# An antibody Fv against a halobacterial output domain-containing protein

The target was a halobacterial output domain-containing protein from Natrarchaeobaculum sulfurireducens.

Target sequence: MSTRHCNWDGELPSVAVVRAIADLEGVDPLDLPTTHVGRLIEHVHPDALDVLVTETDEVVVSFSVNGYHVEIDDAELTVIER

Starting Fv, with the heavy and light chains each numbered sequentially: VH: EVQLQQSGAELVKPGASVKLSCTASGFIIFFAQIHWVKQRPEQGLEWIGRINLFSGSIKYDPKFQGKATITADTSSNTAYLQLSSLTSEDTAVYYCARYSRTFYWGQGTTLTVSS VL: DIVLTQSQKFMSTSVGDRVSVTCKASQNINKVLAWYQQKPGQSPKALIYSASKRQSGVPDRFTGSGSGTDFTLTISNVQSEDLAEYFCQQIRSEPFTFGGGTKLEIK

Folding the sequences together gives this model.
């Protein structure tokens, strides 16, 4: 069970999720799709996630990506390996 | 840290096309949303459009449909703005910017369209 | 399109003064508004995001306020280096739009 907490400020939320999961997988973010985790778009629409988090005030978003639970609360990103 | 280096000033004739470049350092352009903005003294700042390679989406302001084409090349870490059928109305400073919660702007490229 | 109006095109002030730059949106944009500073001959620089949150490295004398349709950038203790044009931008929906700008002159 591995957990990552970070502030995603300075990049888009969808990218921060991929980067956080890639860190837990020990791979380059560009290579994450070749792992068991796959592509983010298979679980959540990246543009919709970004709009919801960046253009909507006080939203908490949570979802699952093959073996990971993701939660975004404003600028805080939590990723938990199941 | 965000740094965007834009190509140098251009002087072109009406009717031609031009391709402006915007090279990123300190981040990988594949994971960025790059926007283009036109600035003229009397008309202010006008959003042209943006590209997001990670999500695979490109969007333009309707006013620039058919005028502007936004592309990017991950191998050179560079975004491009192509402007076609140039007229004097295209004379402006063009900025690229990285977007997250605000724009982080490049230095701008001056385009002059003159006969 | 969401129209942003900065009713004051020019403002003149003195070092040490407090000035306010206003921006009015044509429709409710909640707090999804940014402020930029553009000094003569330079590109814009981000000051404020989400209406009131200061960008890293921006002096405390720059504060943003407002929500909905009425927004204000306040510069307290104006310094000579604050000579610039100030723009608001809405990021509520694409196409993103900008205010017409307010040029601040320092006497």
């Amino acid at each position: 069970m591995s957990t990552r907490h970070c502030n995603w400020d300075g990049e888009l939320p969808s990218v921060a999720v991929v980067r956080a999961i890639a860190d837990l997988e020990g791979v380059d973010p560009l290579d994450l799709p070749t792992t068991h985790v796959g592509r983010l778009i298979e679980h959540v629409h990246p543009d919709a996630l970004d709009v919801l988090v960046t253009e909507t005030d006080e939203v908490v978003v949570s979802f699952s990506v093959n073996g990971y639970h993701v939660e975004i609360d404003d600028a805080e990103l939590t990723v938990i390996e199941r | 840290e965000v740094q965007l280096q834009q190509s140098g000033a251009e002087l072109v004739k009406p009717g031609a096309s031009v391709k402006l470049s915007c090279t990123a350092s300190g981040f990988i352009i594949f994971f960025a949303q790059i926007h283009w903005v036109k600035q003229r003294p009397e008309q202010g700042l006008e959003w042209i459009g943006r590209i997001n390679l990670f999500s695979g989406s490109i969007k333009y302001d309707p006013k620039f449909q058919g005028k502007a084409t936004i592309t990017a090349d991950t191998s050179s870490n560079t975004a491009y703005l192509q402007l076609s059928s140039l007229t004097s109305e295209d004379t402006a400073v063009y900025y690229c910017a990285r977007y997250s919660r605000t724009f982080y702007w490049g230095q701008g490229t001056t385009l002059t369209v003159s006969s | 399109d969401i129209v942003l109006t900065q009713s004051q095109k020019f403002m003149s002030t003195s070092v040490g003064d407090r000035v306010s730059v206003t921006c009015k949106a044509s429709q409710n944009i909640n707090k999804v508004l940014a402020w930029y500073q553009q000094k003569p001959g330079q590109s814009p620089k981000a000051l404020i995001y989400s209406a009131s949150k200061r960008q890293s490295g921006v002096p405390d004398r720059f504060t943003g306020s407002g929500s909905g349709t009425d927004f204000t950038l306040t510069i307290s203790n104006v310094q000579s280096e604050d000579l610039a044009e100030y723009f608001c931008q809405q990021i509520r929906s694409e196409p993103f739009t900008f205010g017409g700008g307010t040029k601040l002159e320092i006497k």

Nothing here was measured experimentally; all structures and effects on binding are computational predictions.

## The CDR3 loops near target Glu11 and Glu55

The first mutant, light Arg92Tyr, was a far poorer predicted binder than the starting design, which remained the template. The arginine in CDR-L3 had only grazed target Glu55, yet with tyrosine the complex could not be placed reliably. So faint a contact did not explain the loss, although removing a positive charge beside an acidic patch may have contributed.

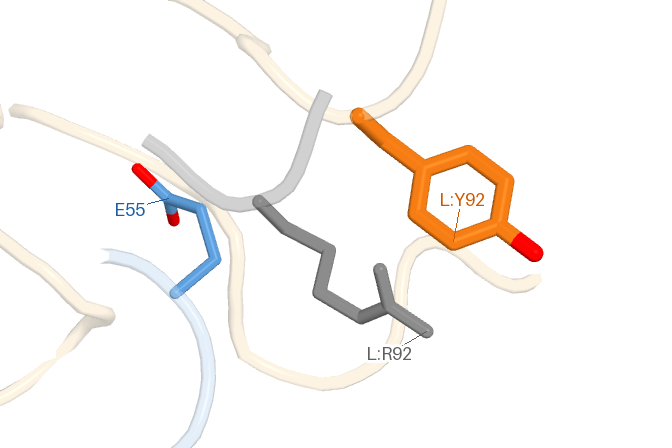
Light Arg92Tyr beside target Glu55, with the old side chain in gray, the new one in orange and target residues in blue. Throughout, dashed lines are the polar contacts of just the one model drawn; the text counts only contacts that most of the models share.

Heavy Ser100Ala left predicted affinity essentially unchanged and was not kept. Serine in CDR-H3 had rested against target Glu11, and alanine lay against both Gly10 and Glu11. The hydroxyl appeared dispensable in this arrangement of the loop.

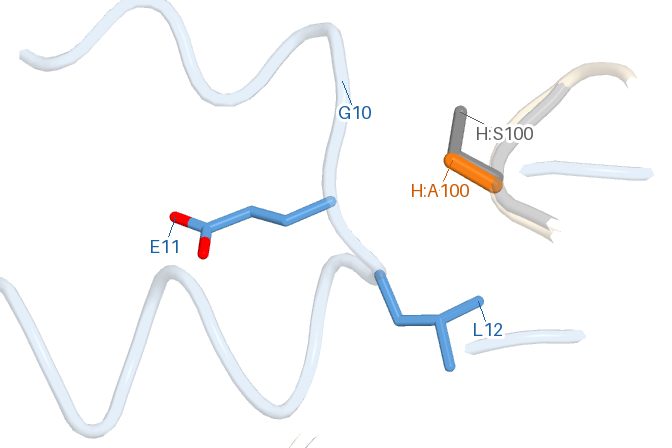
Heavy Ser100Ala with target Gly10, Glu11 and Leu12.

With light Ile91Tyr/Phe96Lys, predicted affinity increased greatly, and this mutant became the template. Phe96 had made no lasting target contact, whereas lysine formed a salt bridge with target Glu55. Tyr91, like the isoleucine before it, only brushed the target. In the heavy chain, Tyr99 gained a hydrogen bond to target Glu55, Ser100 gained one to the Glu11 backbone, and Arg101 settled against Thr54. Charge pairing was a plausible source of the gain, but the two replacements were not separated.

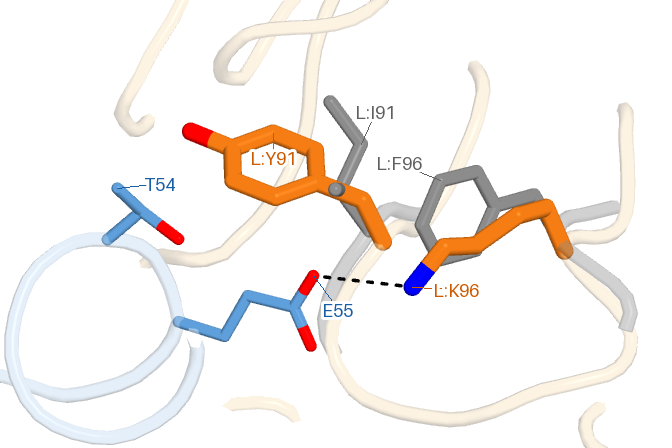
Light Ile91Tyr/Phe96Lys near target Thr54 and Glu55.

Heavy Ser100Ile/Arg101Gln with light Arg92Lys came out far behind in the prediction. In the template, heavy Ser100 hydrogen-bonded to the backbone of target Glu11, while Arg101 lay against Trp8 and Thr54 and bonded to the backbone of Val53 and Thr54. Light Arg92 still only skimmed target Glu55. The mutant had no dependable pose. Isoleucine may have crowded a site suited to small residues, though any of the replacements could have been responsible.

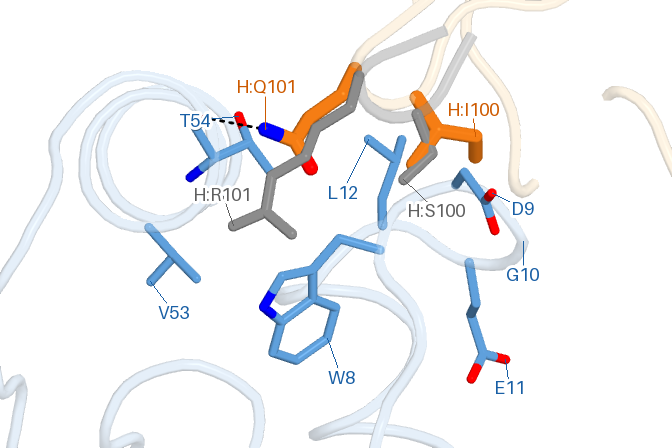
Heavy Ser100Ile/Arg101Gln with target Trp8 through Leu12, Val53 and Thr54.

The modelled interface also deteriorated sharply for heavy Tyr99Asn/Ser100Met with light Lys96His, and no convincing complex emerged. Heavy Tyr99 had covered target Leu12 and hydrogen-bonded to Glu55, heavy Ser100 had bonded to the Glu11 backbone, and light Lys96 had supplied the salt bridge. Asparagine is much shorter than tyrosine and histidine is mostly uncharged, so both links to target Glu55 were probably weakened at once.

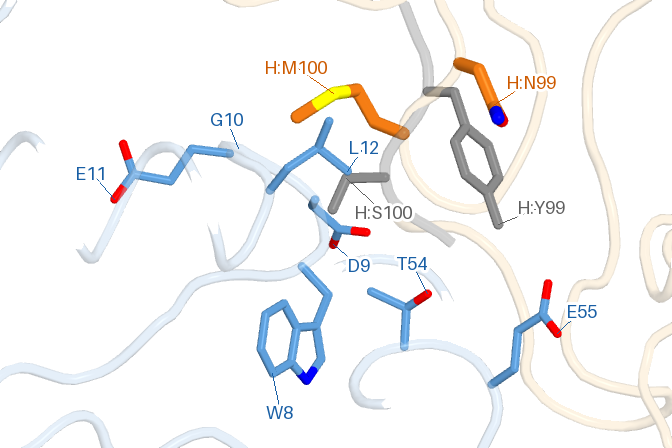
Heavy Tyr99Asn/Ser100Met with target Trp8 through Leu12, Thr54 and Glu55.

## CDR-H3 and the light chain along target Thr54 to Asp57

Heavy Arg101Gly with light Asn30Leu/Tyr91Ile was a better predicted binder and took over as the template. Glycine gave up the arginine's packing and hydrogen bonds, keeping only a slight touch on target Thr54, and heavy Ser100 lost its bond to the Glu11 backbone. In exchange, light Leu30 in CDR-L1 lay against target Thr56 and Asp57, where asparagine had hardly reached Asp57. Light Ile91 packed against target Glu55, and light Arg92 gained a hydrogen bond to that residue's backbone. A closer light-chain fit seemed to outweigh the losses, though no single replacement could be credited.

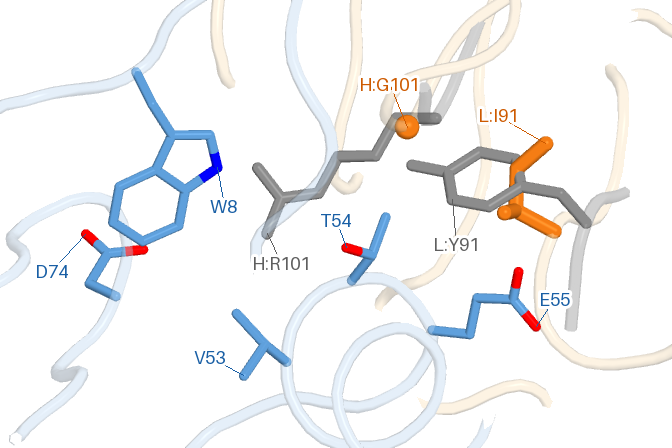
Heavy Arg101Gly and light Tyr91Ile with target Trp8, Val53, Thr54, Glu55 and Asp74.

Heavy Tyr99Val was expected to reduce affinity severely. The tyrosine had packed against target Leu12 and Glu55 while hydrogen-bonding to the latter, and valine yielded no credible pose. A short, branched side chain with no hydroxyl presumably could not span these two parts of the target.

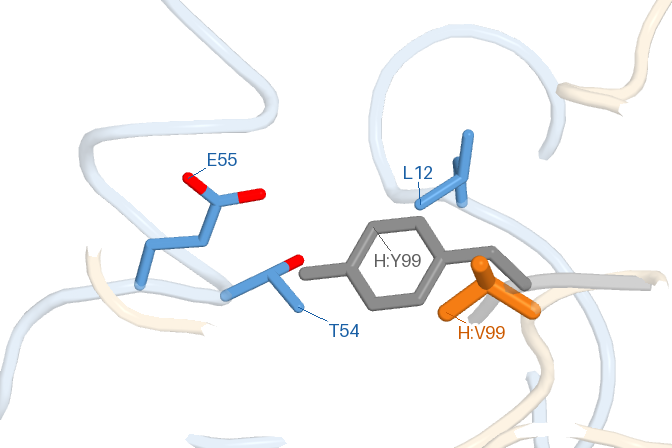
Heavy Tyr99Val laid onto the template's pose, with target Leu12, Thr54 and Glu55.

For light Leu30Asn/Lys31Asn, predicted affinity decreased steeply and the binding mode became uncertain. Leu30 had rested on target Thr56 and Asp57, and the backbone of Lys31 had hydrogen-bonded to Asp57. Asparagine could in principle keep a backbone bond, so lost packing, lost positive charge or a shifted loop seemed likelier causes. Earlier templates had, however, tolerated asparagine at light position 30.

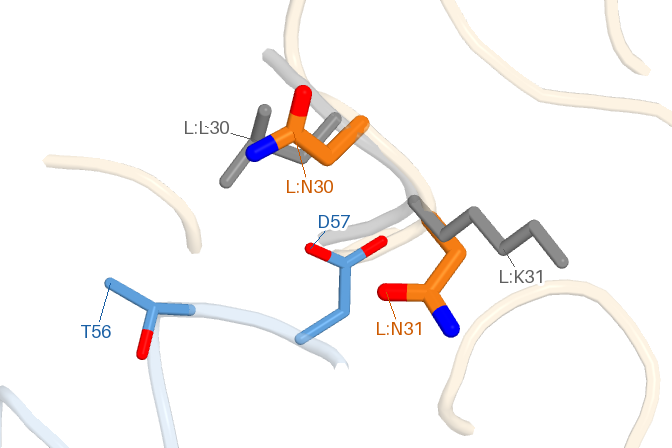
Light Leu30Asn/Lys31Asn beside target Thr56 and Asp57.

Light Arg92Gln came out well behind the template in the prediction. Arginine's hydrogen bond to the backbone of target Glu55 gave way to a glancing contact. Light Leu30 also lost its packing on target Thr56, and light Lys31 its bond to Asp57. The arginine therefore appeared to help hold neighboring CDR-L1 against the target.

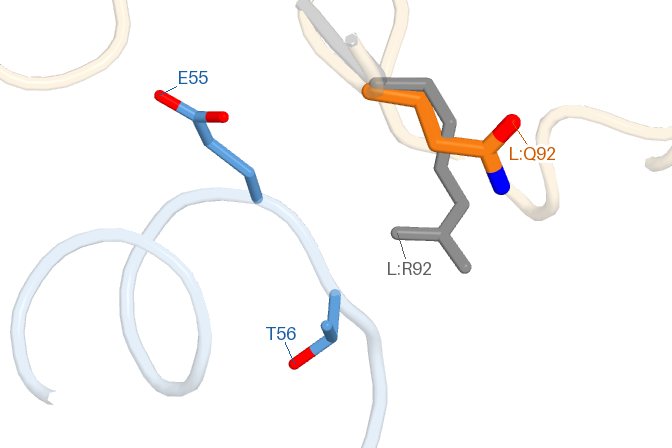
Light Arg92Gln near target Glu55 and Thr56.

## The target's hydrophobic surface, from Leu12 to Pro46

The modelled interface deteriorated markedly with heavy Phe30Met. Phenylalanine in CDR-H1 had packed against target Leu30, which methionine scarcely reached. Both side chains are hydrophobic, suggesting that the ring's broad, rigid face was what mattered.

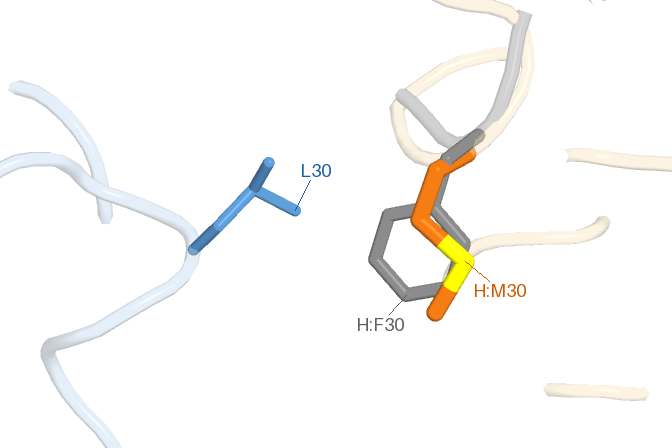
Heavy Phe30Met beside target Leu30.

Heavy Tyr99Glu with light Leu30Asn gave a much poorer predicted binder, without a trustworthy pose. The replacements removed the tyrosine bridging target Leu12 and Glu55 and the leucine lying on target Thr56 and Asp57. Glutamate would also have brought a negative charge near Glu55. Repulsion was plausible but not required, since neutral valine at heavy position 99 had also fared badly.

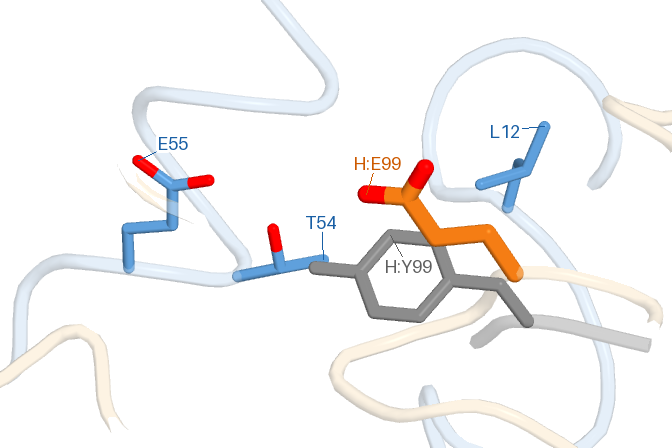
Heavy Tyr99Glu with target Leu12, Thr54 and Glu55.

Predicted affinity fell heavily for heavy Phe54Gly/Arg98Val, which could not be positioned with confidence. Phe54 in CDR-H2 had nestled among target Ser14, Val15, Val18, Leu40 and Pro46, and Arg98 in CDR-H3 had hydrogen-bonded to the backbone of target Gly10. Glycine would leave that largely nonpolar site empty, and valine has no side-chain donor. The missing ring looked the larger cost, but neither replacement was tested alone.

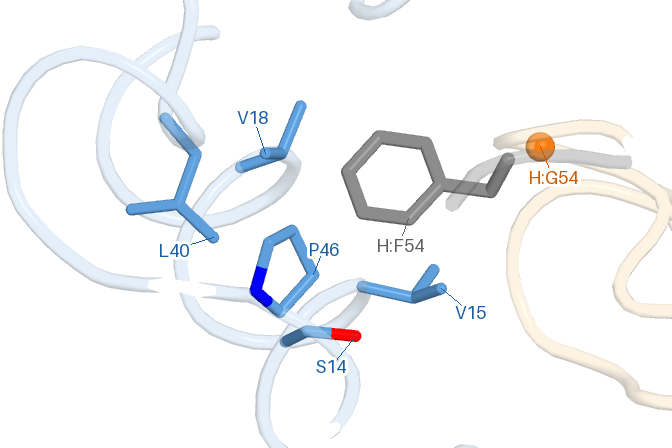
Heavy Phe54Gly laid onto the template's pose, with target Ser14, Val15, Val18, Leu40 and Pro46.

## Around target Trp8, Glu55 and Asp47

Light Ile91Tyr, this time alone, was expected to enhance affinity and became the template. Isoleucine had packed on target Glu55, whereas tyrosine lay against target Trp8. Heavy Ser100 moved from target Gly10 and Glu11 to Asn7 and hydrogen-bonded to the Trp8 backbone through both its own backbone and its side chain.

Tyr91 had not packed on Trp8 earlier, when heavy Arg101 did, so Gly101 may have made room for the aromatic pairing. The result also suggested that the earlier gain from heavy Arg101Gly with light Asn30Leu/Tyr91Ile had owed little to the isoleucine.

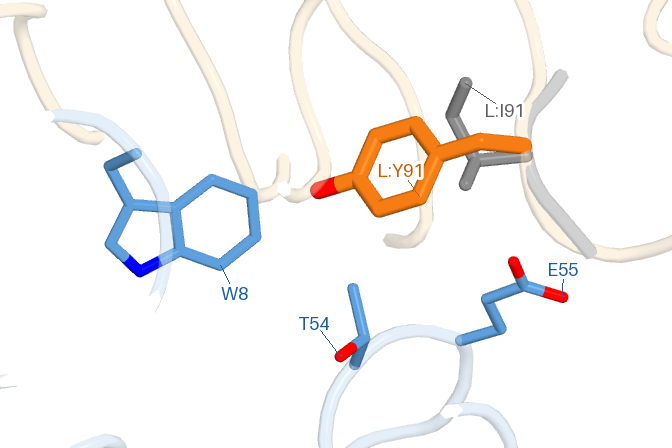
Light Ile91Tyr with target Trp8, Thr54 and Glu55.

Light Tyr91Met was a far poorer predicted binder. Methionine lost the contact with target Trp8 and only brushed Glu55. Heavy Thr102 also came off Trp8, and heavy Ser100 lost its Asn7 contact and its backbone-to-backbone bond with Trp8. New packing of heavy Tyr99 on target Glu55 and heavy Ser100 on Glu11 did not compensate. As the comparison with isoleucine had suggested, an aromatic ring here seemed to support the arrangement around the tryptophan.

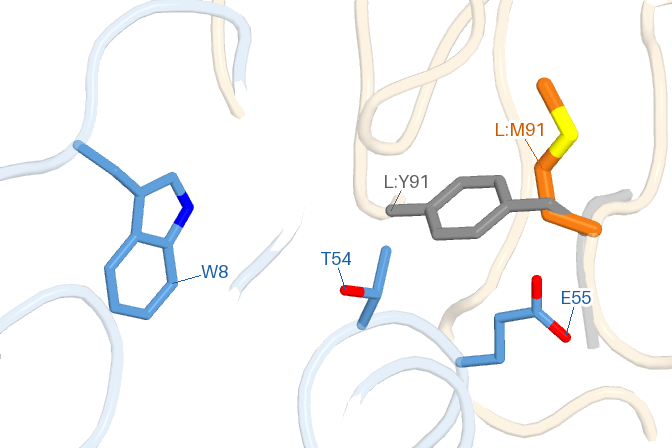
Light Tyr91Met with target Trp8, Thr54 and Glu55.

Heavy Ser55Met/Thr102Asp with light Tyr49Phe fell far behind in the prediction and produced no reliable complex. Heavy Ser55 had hydrogen-bonded to target Asp47, while heavy Thr102 and the light framework residue Tyr49 both lay against target Trp8. Methionine could not reproduce the serine's bond, and aspartate would put a charge beside the tryptophan ring. Phenylalanine looked the mildest change, though the individual effects were unresolved.

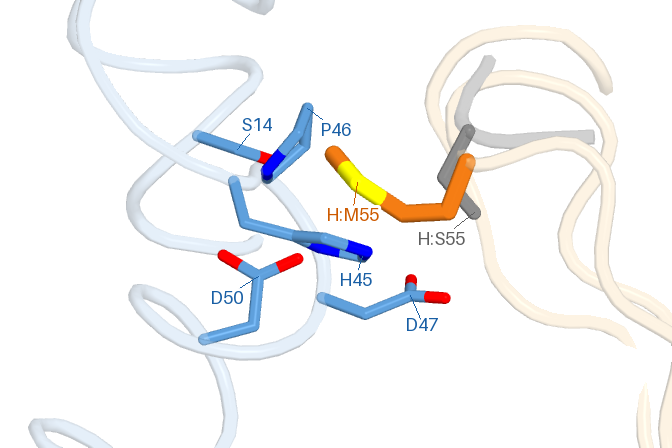
Heavy Ser55Met laid onto the template's pose, with target Ser14, His45, Pro46, Asp47 and Asp50.

When light Arg92Tyr was tried on this template, predicted affinity again decreased sharply. The hydrogen bond to the backbone of target Glu55 was reduced to a marginal contact. Heavy Ser100 slipped back toward target Gly10, losing its Asn7 contact and its bonds to Trp8. As with glutamine, the disturbance spread to another loop, suggesting that the arginine steadied the wider pose.

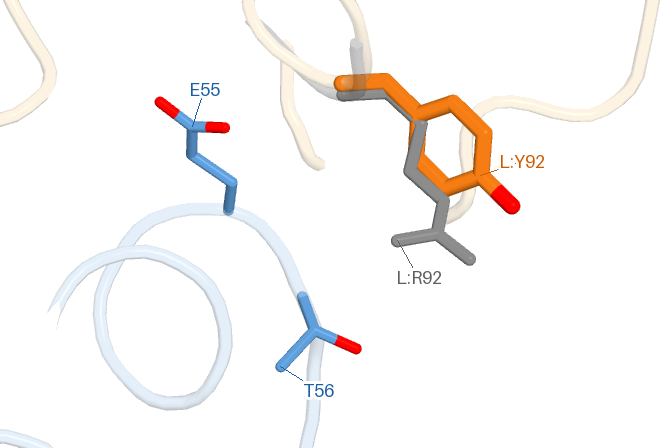
Light Arg92Tyr near target Glu55 and Thr56.

Heavy Phe31Tyr/Ser57Gln/Tyr99Ile was expected to reduce affinity greatly, and its pose was left undetermined. Phe31 had packed among target Val15, Pro29 and Leu30, Ser57 had hydrogen-bonded to target Asp47, and Tyr99 had linked target Leu12 with Glu55. Given the valine result, losing Tyr99 might have been enough. An added hydroxyl on a nonpolar patch and a longer side chain at Asp47 could also have contributed.

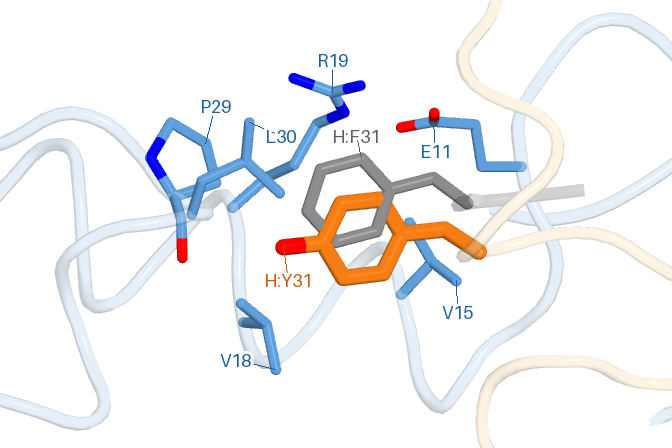
Heavy Phe31Tyr laid onto the template's pose, with target Glu11, Val15, Val18, Arg19, Pro29 and Leu30.

## What the target wants from a binder

The best design overall carried heavy Arg101Gly and light Asn30Leu/Ile91Tyr/Phe96Lys. It was a far better predicted binder than the starting Fv, with a confidently modelled interface.

Final sequence: VH: EVQLQQSGAELVKPGASVKLSCTASGFIIFFAQIHWVKQRPEQGLEWIGRINLFSGSIKYDPKFQGKATITADTSSNTAYLQLSSLTSEDTAVYYCARYSGTFYWGQGTTLTVSS VL: DIVLTQSQKFMSTSVGDRVSVTCKASQNILKVLAWYQQKPGQSPKALIYSASKRQSGVPDRFTGSGSGTDFTLTISNVQSEDLAEYFCQQYRSEPKTFGGGTKLEIK

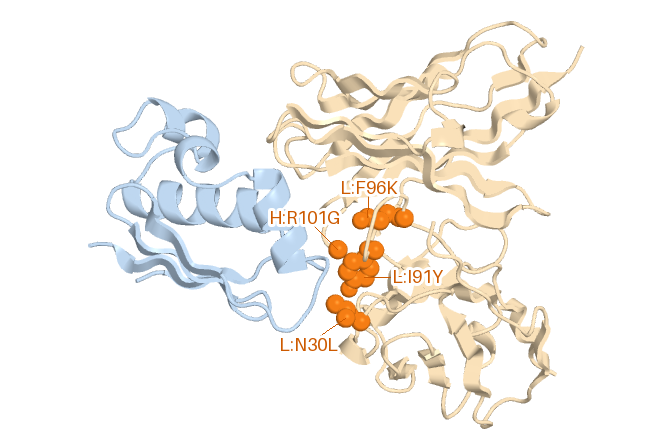
The whole final complex, with the target in pale blue, the binder in pale orange and side chains that differ from the start as orange spheres.

The predictions favored aromatic side chains on the target's nonpolar surfaces. Heavy Phe30 and Phe31 covered the patch around target Leu30, heavy Phe54 filled the site lined by Val15, Val18, Leu40 and Pro46, and heavy Tyr99 joined Leu12 to Glu55. Target Trp8 was best served by light Tyr91, flanked by light Tyr49 and heavy Thr102, with a small heavy Ser100 bonding to its backbone and glycine at heavy 101 apparently leaving room.

On the acidic surfaces, they favored positive charges and hydrogen-bond donors. Target Glu55 paired with light Lys96 and bonded through its backbone to light Arg92. Target Asp74 paired with light Lys53, Asp9 bonded to light Gln55, and Asp47 to heavy Asn52, Ser55 and Ser57. Light Leu30 added packing at target Asp57. Support was firmest for heavy Phe30 and Tyr99 and light Tyr91 and Arg92, each tested by single replacements; the other preferences rested on combined mutants or modelled contacts.

The predictions argued against trading these rings for aliphatic side chains, replacing light Arg92, or removing the partners of target Glu55. Less certainly, they disfavored bulk at heavy 100 and longer side chains facing target Asp47.